The target is a bacterial plasmid stabilization protein: MTYQLQFTDIALANLKKYPVKDQSLILGKTEQLADQPLQKSNVKRLVDFDVSYRLRAGNYRIFFERDDTLKIIDIIDILPRDRAYQRNR

The starting antibody Fv, with heavy chain (HC) and light chain (LC) each numbered sequentially: VH: EVQLVESGGDLVKPGGSLKLSCAASGFTFSDYSMSWVRQTPDKRLEWVATIFFLGLRTYYPDTVKGRFTISRDNAKNTLYLQMSSLKSEDTAMYYCTRGGSNGFTSGYYFQYWGQGTSVTVSS VL: NIMMTQSPSSLAVSAGEKVTMNCKSSQSLLYKFRGKDYLAWYQQKPGQSPKLLIYWASKRESGVPDRFTGSGSGTDFTLTISSVQTEDLAVYYCHQTLQGPNNTFGGGTKLEIK

Predicted structure:
């Protein structure tokens, strides 16, 4: 089941700052997530955080929401591993 | 200053193929997702394809999936639509569109439109 | 797919009159994670390509006159032209952008000026 991908302005702005090789890796991982949205590999449900899910992509963390009724994967932010959990708003 | 100029529309027979082009200027093309939207003779609008800014992800409605291929050449600031297995229902004006600011996908709105290029599929 | 229904299909008014046209979606367009209705309005004048007027149901695109107002939420949306000008002769389309692979347009409302 393929879900629609969409990105926040913040997520796209951050993505565009990263090296093109990393952009390609990250976009490939978001595509895999949209094609298999219920897969749990590299996905973690976050508790007491402002975003519900995180996907690992190499040295990056992809924070997203999932709406199973509308079939949407909404990429909220994309951060390097060392800064990912300092995000609060 | 944003300009989108489509070309390549023609009269073709059913089962034929055609490749449309869209020359973009006035913005950083590689920062934006791009789409094709068509308008049929009865004036209905229908989205037909979207491609992400690096070209790594594409979307199609079921009506054209498997027959149409959207692509882009960011070095040439050009968007393409390769159409094959054309049907009379594909007769339309085809518009090149750019989504909203910051390179959003087609999920928000179509901010800029070209003048369109006409495709007629007829025996 | 989210179906979009516009009404009326056409109308004619005199310059200076107020015009209201409606758009209804088969599902709510309110996106809970951003609190916005993913509904846009386009104007297409004779012989021209469509032009964006309104996005997020009520946000006016830059350069669009104040007489154009988008309103509504959920499934029911309205485009209002407070004092119609002769150059407003066009077909007006609503567009849902919430369901990307199947983003869809309404059938249009044709506005004529008497």
């Amino acid at each position: 089941m393929t879900y629609q991908l969409q990105f926040t302005d913040i997520a796209l702005a951050n993505l565009k700052k990263y090296p093109v090789k990393d952009q390609s890796l990250i976009l490939g991982k978001t595509e895999q997530l949209a094609d298999q949205p219920l897969q749990k590999s590299n996905v973690k449900r976050l508790v007491d955080f402002d975003v519900s899910y995180r996907l690992r992509a190499g040295n990056y963390r992809i924070f997203f929401e999932r709406d199973d009724t509308l079939k949407i994967i909404d990429i909220i932010d994309i951060l390097p591993r060392d800064r990912a959990y300092q995000r609060n708003r | 200053e944003v300009q989108l100029v489509e070309s390549g529309g023609d009269l073709v027979k059913p089962g034929g193929s055609l490749k449309l082009s869209c020359a973009a200027s006035g913005f950083t093309f590689s920062d934006y997702s791009m789409s094709w939207v068509r308008q049929t003779p009865d004036k209905r609008l229908e989205w037909v394809a979207t491609i992400f800014f690096l070209g790594l992800r594409t979307y199609y409605p079921d009506t054209v999936k498997g027959r149409f291929t959207i692509s882009r050449d960011n070095a040439k600031n050009t968007l393409y639509l390769q159409m094959s297995s054309l049907k009379s229902e594909d007769t339309a004006m085809y518009y090149c569109t750019r989504g909203g600011s910051n390179g959003f996908t087609s999920g928000y709105y179509f901010q800029y439109w070209g003048q369109g290029t006409s495709v007629t599929v007829s025996s | 797919n989210i179906m979009m229904t516009q009404s009326p299909s056409s109308l004619a008014v005199s310059a200076g009159e107020k015009v209201t046209m409606n758009c209804k979606s088969s599902q709510s367009l309110l996106y809970k994670f951003r609190g916005k209705d993913y509904l846009a309005w386009y104007q297409q004048k004779p012989g021209q390509s469509p032009k964006l007027l309104i996005y997020w149901a009520s946000k006016r695109e830059s350069g669009v006159p104040d007489r154009f107002t988008g309103s509504g939420s959920g499934t029911d949306f309205t485009l209002t032209i407070s004092s119609v000008q002769t150059e407003d002769l066009a077909v007006y389309y609503c567009h849902q952008t919430l369901q990307g692979p199947n983003n869809t347009f309404g059938g249009g409302t044709k506005l004529e000026i008497k």

Nothing here is measured in a lab, as both the structures and the effect of each mutation come from a prediction model.

The first mutant, HC S33Y, ranks worse than the starting design. This CDR-H1 serine has no stable contact with the target, and with tyrosine there the model cannot place the antibody reliably. The ring may simply need more room than the site offers. The starting design stays.

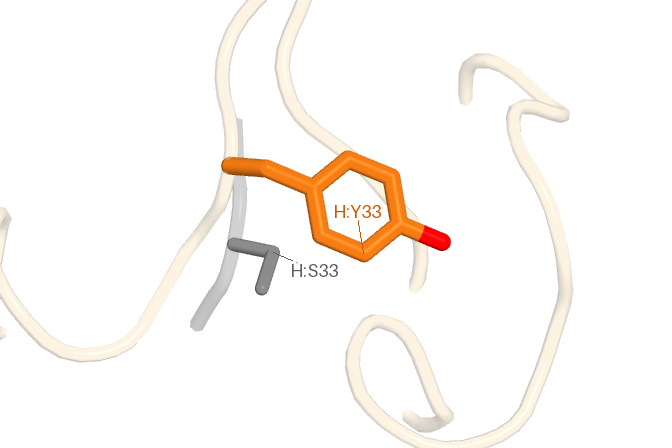
HC S33Y, with the old side chain in gray and the new one in orange; target residues, blue in these close-ups, are too distant to appear here. Dashes in these pictures mark polar contacts in a single prediction; the description keeps to bonds found in a majority of the models.

HC N102V + G107D is predicted to be harmful and is dropped. In CDR-H3, HC N102 rests against the target's D9, while HC G107 makes no consistent contact. The mutant has no trustworthy pose to inspect. Losing a polar neighbor for the aspartate could matter, as could losing glycine's flexibility, but the two cannot be separated.

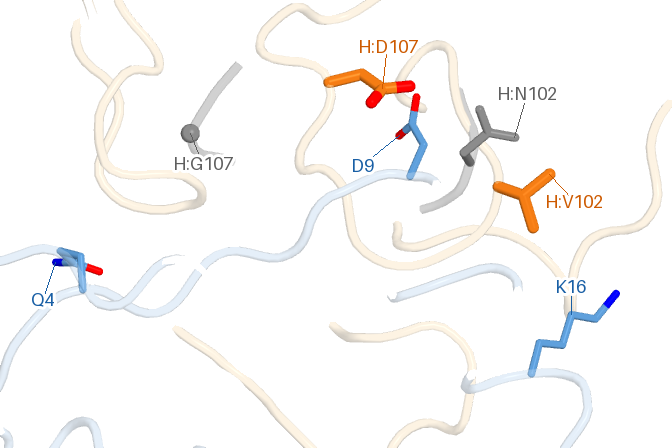
HC N102V + G107D with target residues Q4, D9 and K16.

HC Y108N leaves the ranking about where it was. Neither side chain engages the target consistently from this CDR-H3 position, although nearby HC S106 picks up a hydrogen bond to target Q6. The ring looks dispensable, but with no clear gain the starting design remains the best so far.

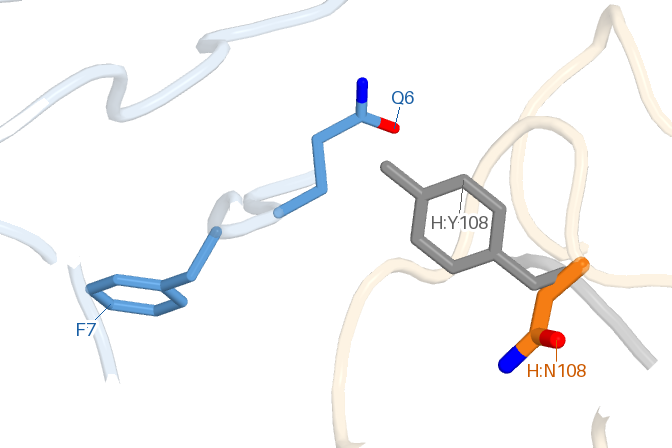
HC Y108N with target residues Q6 and F7.

With HC F52L + LC Q99L, the antibody is more likely to bind, by the model. HC F52 in CDR-H2 lies against target L5 and F7, contacts the leucine gives up. In CDR-L3, LC Q99 only grazes target Q4 and L70, whereas LC L99 packs against L70. HC F104 also gains contact with target Q6. Pairing two leucines is a plausible hydrophobic gain, though neither mutation is tested alone. Both go into the best design so far.

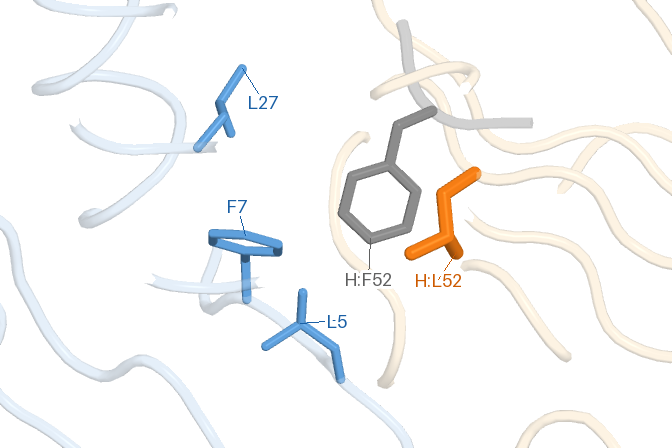
HC F52L with target residues L5, F7 and L27.

HC T105R ranks far worse and is discarded. The CDR-H3 threonine has no persistent target contact at this stage, yet arginine leaves the model without a convincing complex. My inference is that a long, charged side chain is hard to accommodate this close to the target's surface.

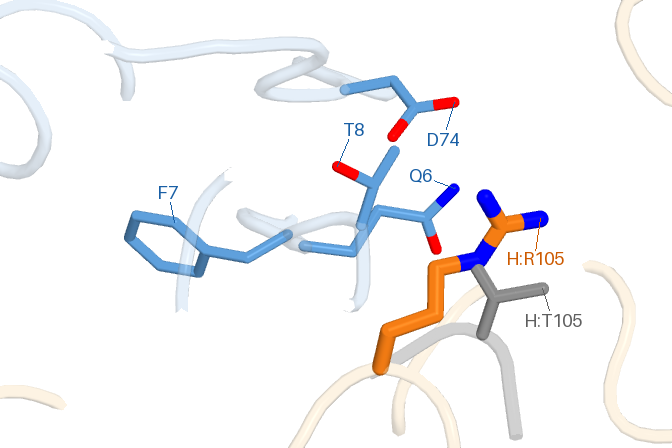
HC T105R laid onto the earlier design's pose, with target residues Q6, F7, T8 and D74.

HC L56F + LC Y31V is predicted to be very harmful. HC L56 in CDR-H2 leans on target E31. LC Y31 in CDR-L1 does much more, covering target L70, I72 and D74 and hydrogen bonding to Q6 and D74. The mutant yields no reliable pose. Valine has neither tyrosine's reach nor its hydroxyl, which makes it the likelier cause, but this pair cannot settle that. Neither mutation is kept.

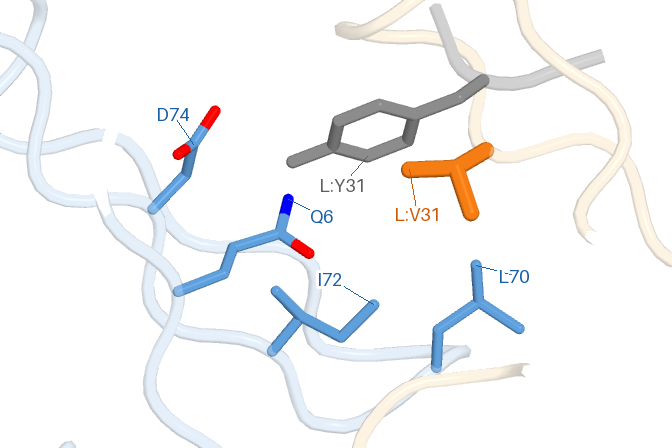
LC Y31V with target residues Q6, L70, I72 and D74.

HC L54Y ranks far better than the best design so far and takes its place. The CDR-H2 leucine touches only target L27. Tyrosine keeps that contact and reaches E31 on the same helix, both packing against it and hydrogen bonding to it. A ring with a polar tip seems well suited to a hydrophobic residue with a carboxylate one turn away.

The neighbors adjust too. HC R57 gains contact with target L5, and HC Y59 packs against Q4 and hydrogen bonds to the L5 backbone. Meanwhile HC L56 lets go of target E31, and HC F104 of target Q6.

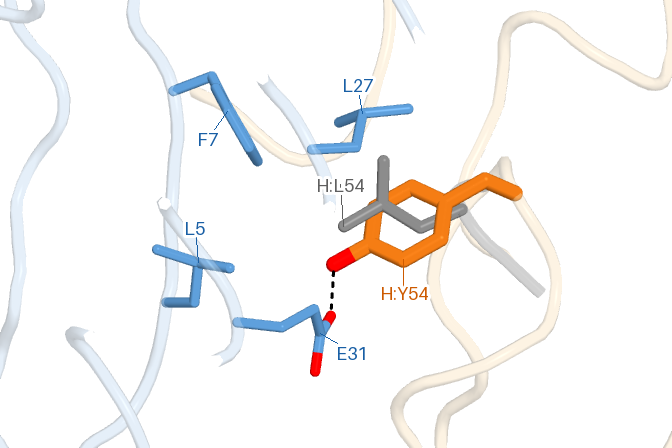
HC L54Y with target residues L5, F7, L27 and E31.

LC Y31S makes the antibody much less likely to bind, by the model, so the tyrosine stays. Its ring covers target L70, I72 and D74, and its hydroxyl bonds to D74. Serine holds none of these contacts, and HC R57 also slips off target L5. A hydroxyl on so short a side chain apparently cannot stand in for the ring.

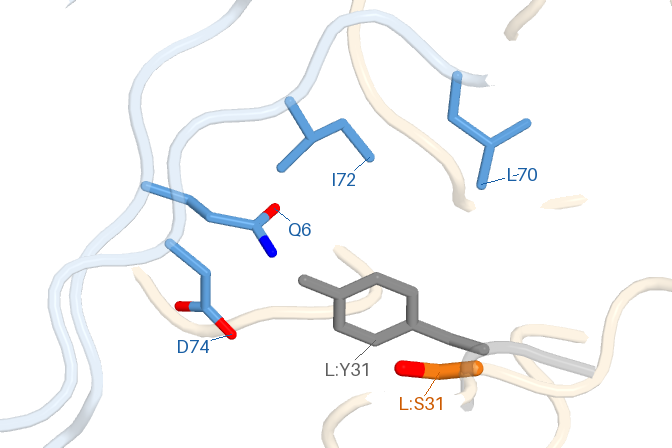
LC Y31S with target residues Q6, L70, I72 and D74.

The next mutant, HC Y59L, ranks worse. This CDR-H2 tyrosine lies against target Q4 and hydrogen bonds to the backbone of L5, in a strand near the N-terminus. Leucine is shorter, has no side-chain donor or acceptor, and loses both interactions. That probably explains the drop, and the tyrosine is retained.

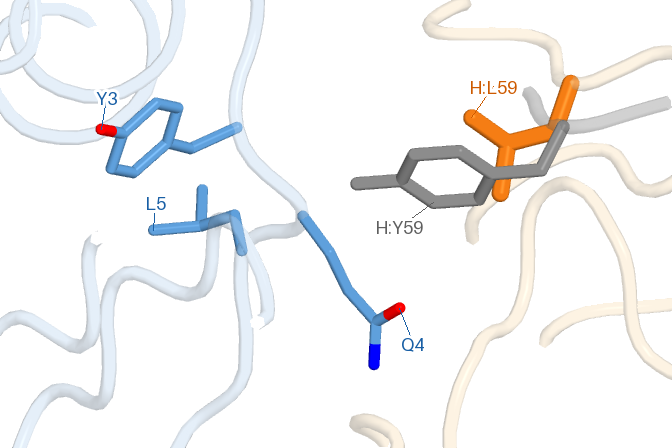
HC Y59L with target residues Y3, Q4 and L5.

LC G100I + P101N is predicted to be helpful. In CDR-L3, LC G100 makes a backbone hydrogen bond to target Q4, and LC P101 packs against the same residue. Isoleucine preserves the bond and adds side-chain packing, while the asparagine only brushes Q4. LC L98 gains its own backbone hydrogen bond to Q4, and HC F53 reaches target L15. Exchanging both a glycine and a proline may let the loop settle better against the strand, so the credit goes to the pair, which joins the best design so far.

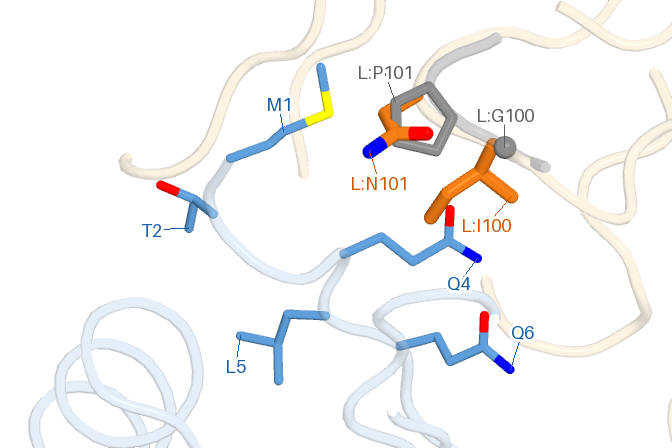
LC G100I + P101N with target residues M1, T2, Q4, L5 and Q6.

HC S33Y + T105R comes out far worse in the ranking and is set aside. HC T105 now sits snugly against target F7 and T8, whereas arginine only skims those residues and D9. HC Y33 manages a glancing contact with F7, where serine has none. HC F53 loses target F7 and L27, and HC Y54 loses its packing on E31, although LC Y31 gains L70. Both mutations are unfavorable alone, and their bulk may be unseating CDR-H2.

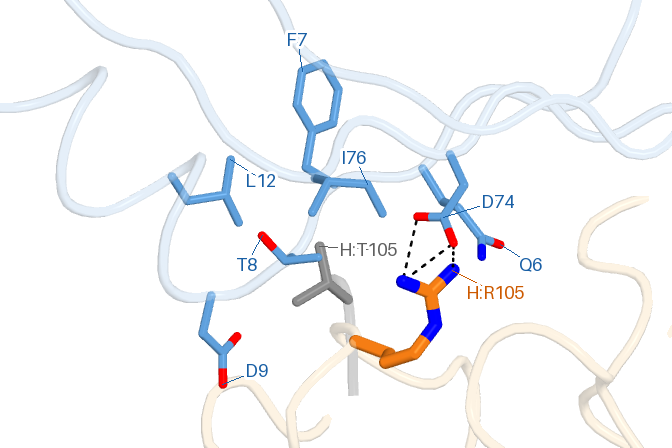
HC T105R with target residues Q6, F7, T8, D9, L12, D74 and I76.

HC F104V is predicted to be harmless, though no improvement. By now this CDR-H3 phenylalanine hardly touches target L12, and valine is just as marginal against D9. HC F53 loses target L27 and HC T105 loses F7 without an evident penalty, so lost contacts alone do not determine the outcome. The best design so far keeps its phenylalanine.

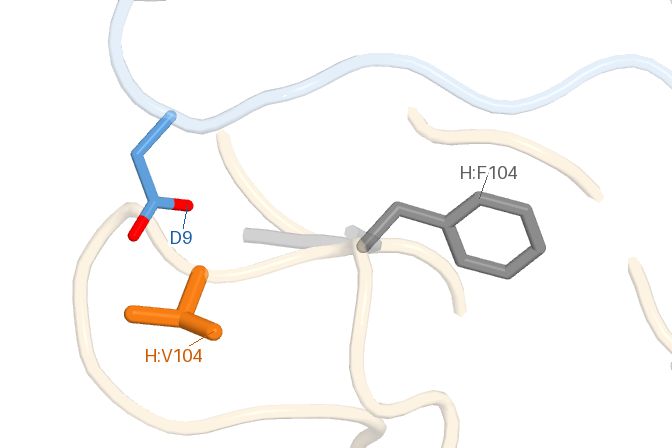
HC F104V beside target D9, with the old binder laid onto the new pose.

The reversion HC Y54L ranks far worse. In the best design so far, the tyrosine packs against target F7, L27 and E31 and hydrogen bonds to E31, while leucine holds no stable contact. HC L56 moves onto target L27 and LC Y31 onto L70, but HC R57 loses L5. This supports the tyrosine as an anchor, and it stays.

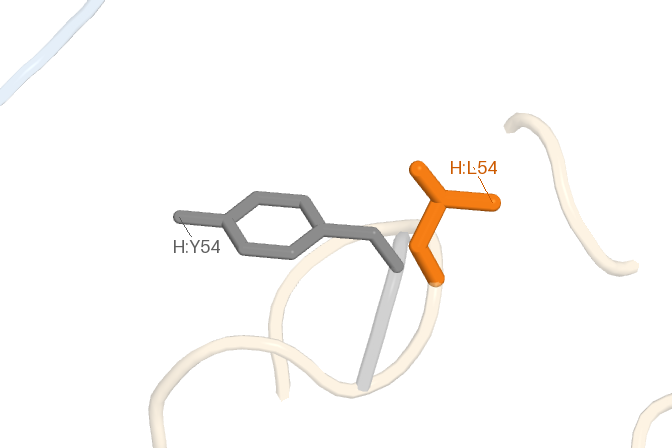
HC Y54L with the old binder laid onto the new pose and no target residue near enough to draw.

HC L56F + Y108N makes little difference to the prediction and is not adopted. HC L56 currently has no steady partner, and phenylalanine adds packing against target E31. HC Y108 now touches target Q6, which asparagine does not. The changes could cancel, but HC Y108N is also neutral alone, so both positions look tolerant. That points further to LC Y31V as the trouble in the earlier pair with HC L56F.

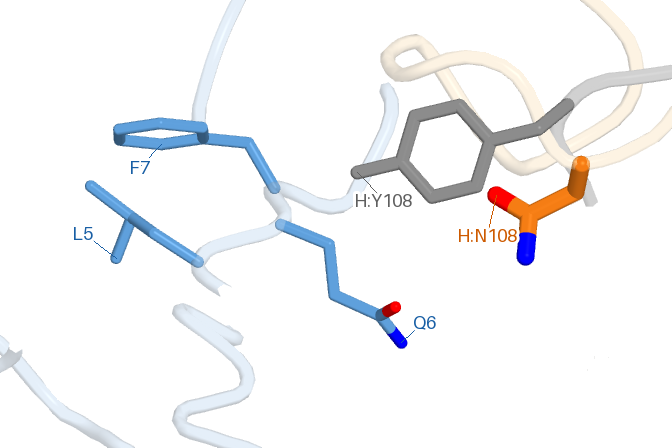
HC Y108N with target residues L5, Q6 and F7.

For HC S33Y + G103D, the model finds binding much less likely. Neither serine nor tyrosine at HC 33 makes a stable contact. In CDR-H3, HC G103 just grazes target L12, and aspartate puts a negative charge close to target D9. HC F53 loses target L15 and L27, and HC Y54 its hydrogen bond to E31, while LC Y31 and LC L99 gain L70 and I72, respectively. Repulsion is plausible, but HC S33Y is already unfavorable alone. Both are left out.

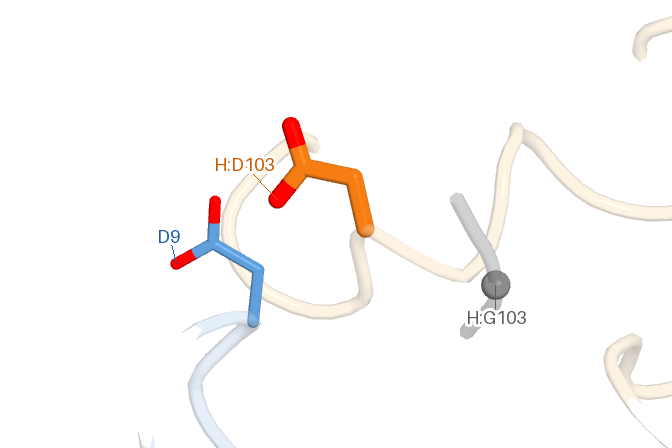
HC G103D beside target D9, with the old binder laid onto the new pose.

HC Y54L + T105R also ranks far worse. Leucine keeps only target L27 out of the tyrosine's contacts. Arginine trades the threonine's packing on target F7 and T8 for contact and a salt bridge with D9. HC N102 gains a hydrogen bond to D9 and HC F104 reaches F7, while HC Y59 loses Q4. Each mutation is very unfavorable alone, and the new salt bridge does not rescue them, so neither is carried forward.

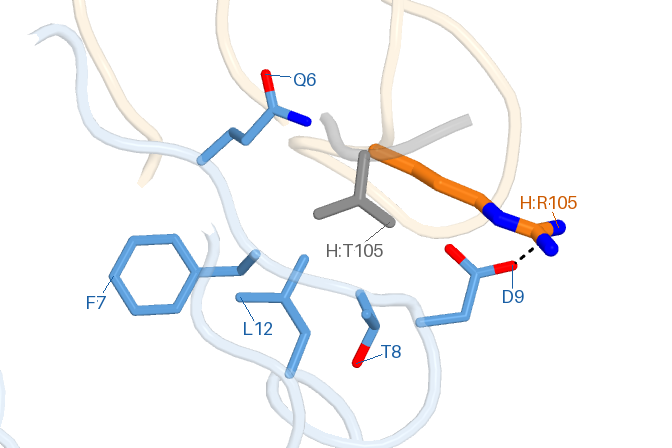
HC T105R with target residues Q6, F7, T8, D9 and L12.

LC Y31R is predicted to be very harmful. Tyrosine packs against target I72 and D74 and hydrogen bonds to D74. Arginine looks attractive locally, keeping I72, forming salt bridges with D67 and D74 and hydrogen bonding to Q6. Other LC residues gain contacts as well. Across the interface, however, HC F53 loses target F7, L15 and L27. The arginine may shift the antibody at the expense of that hydrophobic packing. It is not kept.

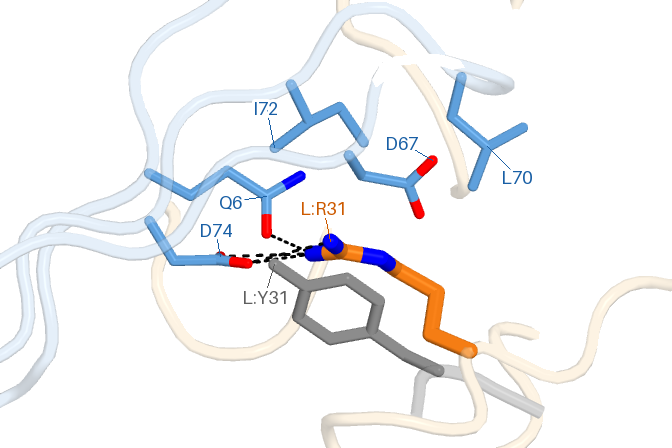
LC Y31R with target residues Q6, D67, L70, I72 and D74.

LC Y31F ranks about level with the best design so far, which stands. Phenylalanine loses the hydrogen bond to target D74 but still packs against I72 and D74, and adds L70. Set beside the serine and arginine results, this suggests that the aromatic ring matters and the hydroxyl is optional.

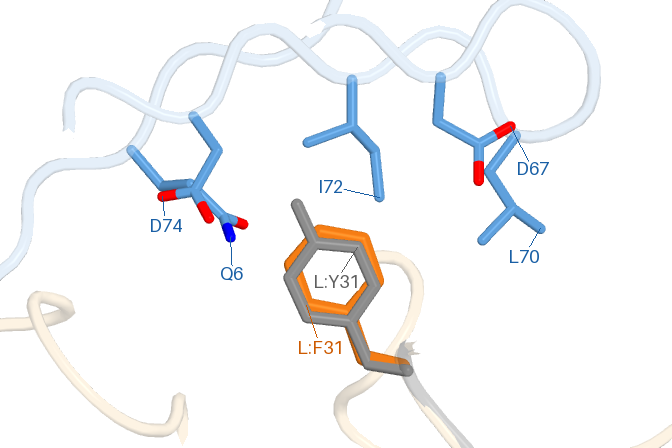
LC Y31F with target residues Q6, D67, L70, I72 and D74.

The best design overall carries HC F52L + L54Y and LC Q99L + G100I + P101N. It ranks far better than the start and has a confidently predicted interface: VH: EVQLVESGGDLVKPGGSLKLSCAASGFTFSDYSMSWVRQTPDKRLEWVATILFYGLRTYYPDTVKGRFTISRDNAKNTLYLQMSSLKSEDTAMYYCTRGGSNGFTSGYYFQYWGQGTSVTVSS VL: NIMMTQSPSSLAVSAGEKVTMNCKSSQSLLYKFRGKDYLAWYQQKPGQSPKLLIYWASKRESGVPDRFTGSGSGTDFTLTISSVQTEDLAVYYCHQTLLINNNTFGGGTKLEIK

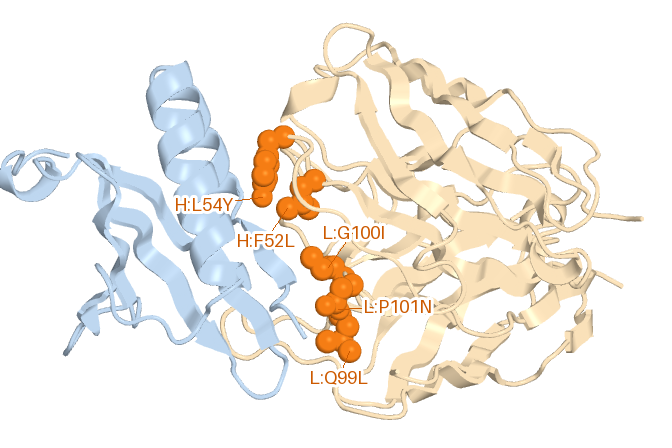
The final complex, with the target in pale blue, the binder in pale orange and side chains that differ from the start as orange spheres.

The predictions favor aromatic anchors on two patches of this target. On one, HC F53 covers target F7, L12, L15 and L27, while HC 54 does much better as tyrosine than as leucine, spanning F7, L27 and E31. On the other, LC 31 needs a ring, tyrosine or phenylalanine, over target I72 and D74.

Along the N-terminal strand, the model prefers tyrosine at HC 59 for the target's L5 backbone and a compact threonine at HC 105 against F7 and T8. The favored CDR-L3 puts leucines on target L70 and isoleucine on Q4, with backbone hydrogen bonds to Q4, although its mutations are only tested in pairs. Salt bridges join HC D31 to target K16, HC R57 to E31 and D35, and LC R34 to D74, but no mutant tests their value.

HC 56, 104 and 108 appear to tolerate the substitutions tried. The predictions argue against tyrosine at HC 33, arginine at HC 105, small or charged replacements at LC 31 and, less certainly, aspartate near target D9. Here a new salt bridge is a poor trade whenever the aromatic anchors lose their packing.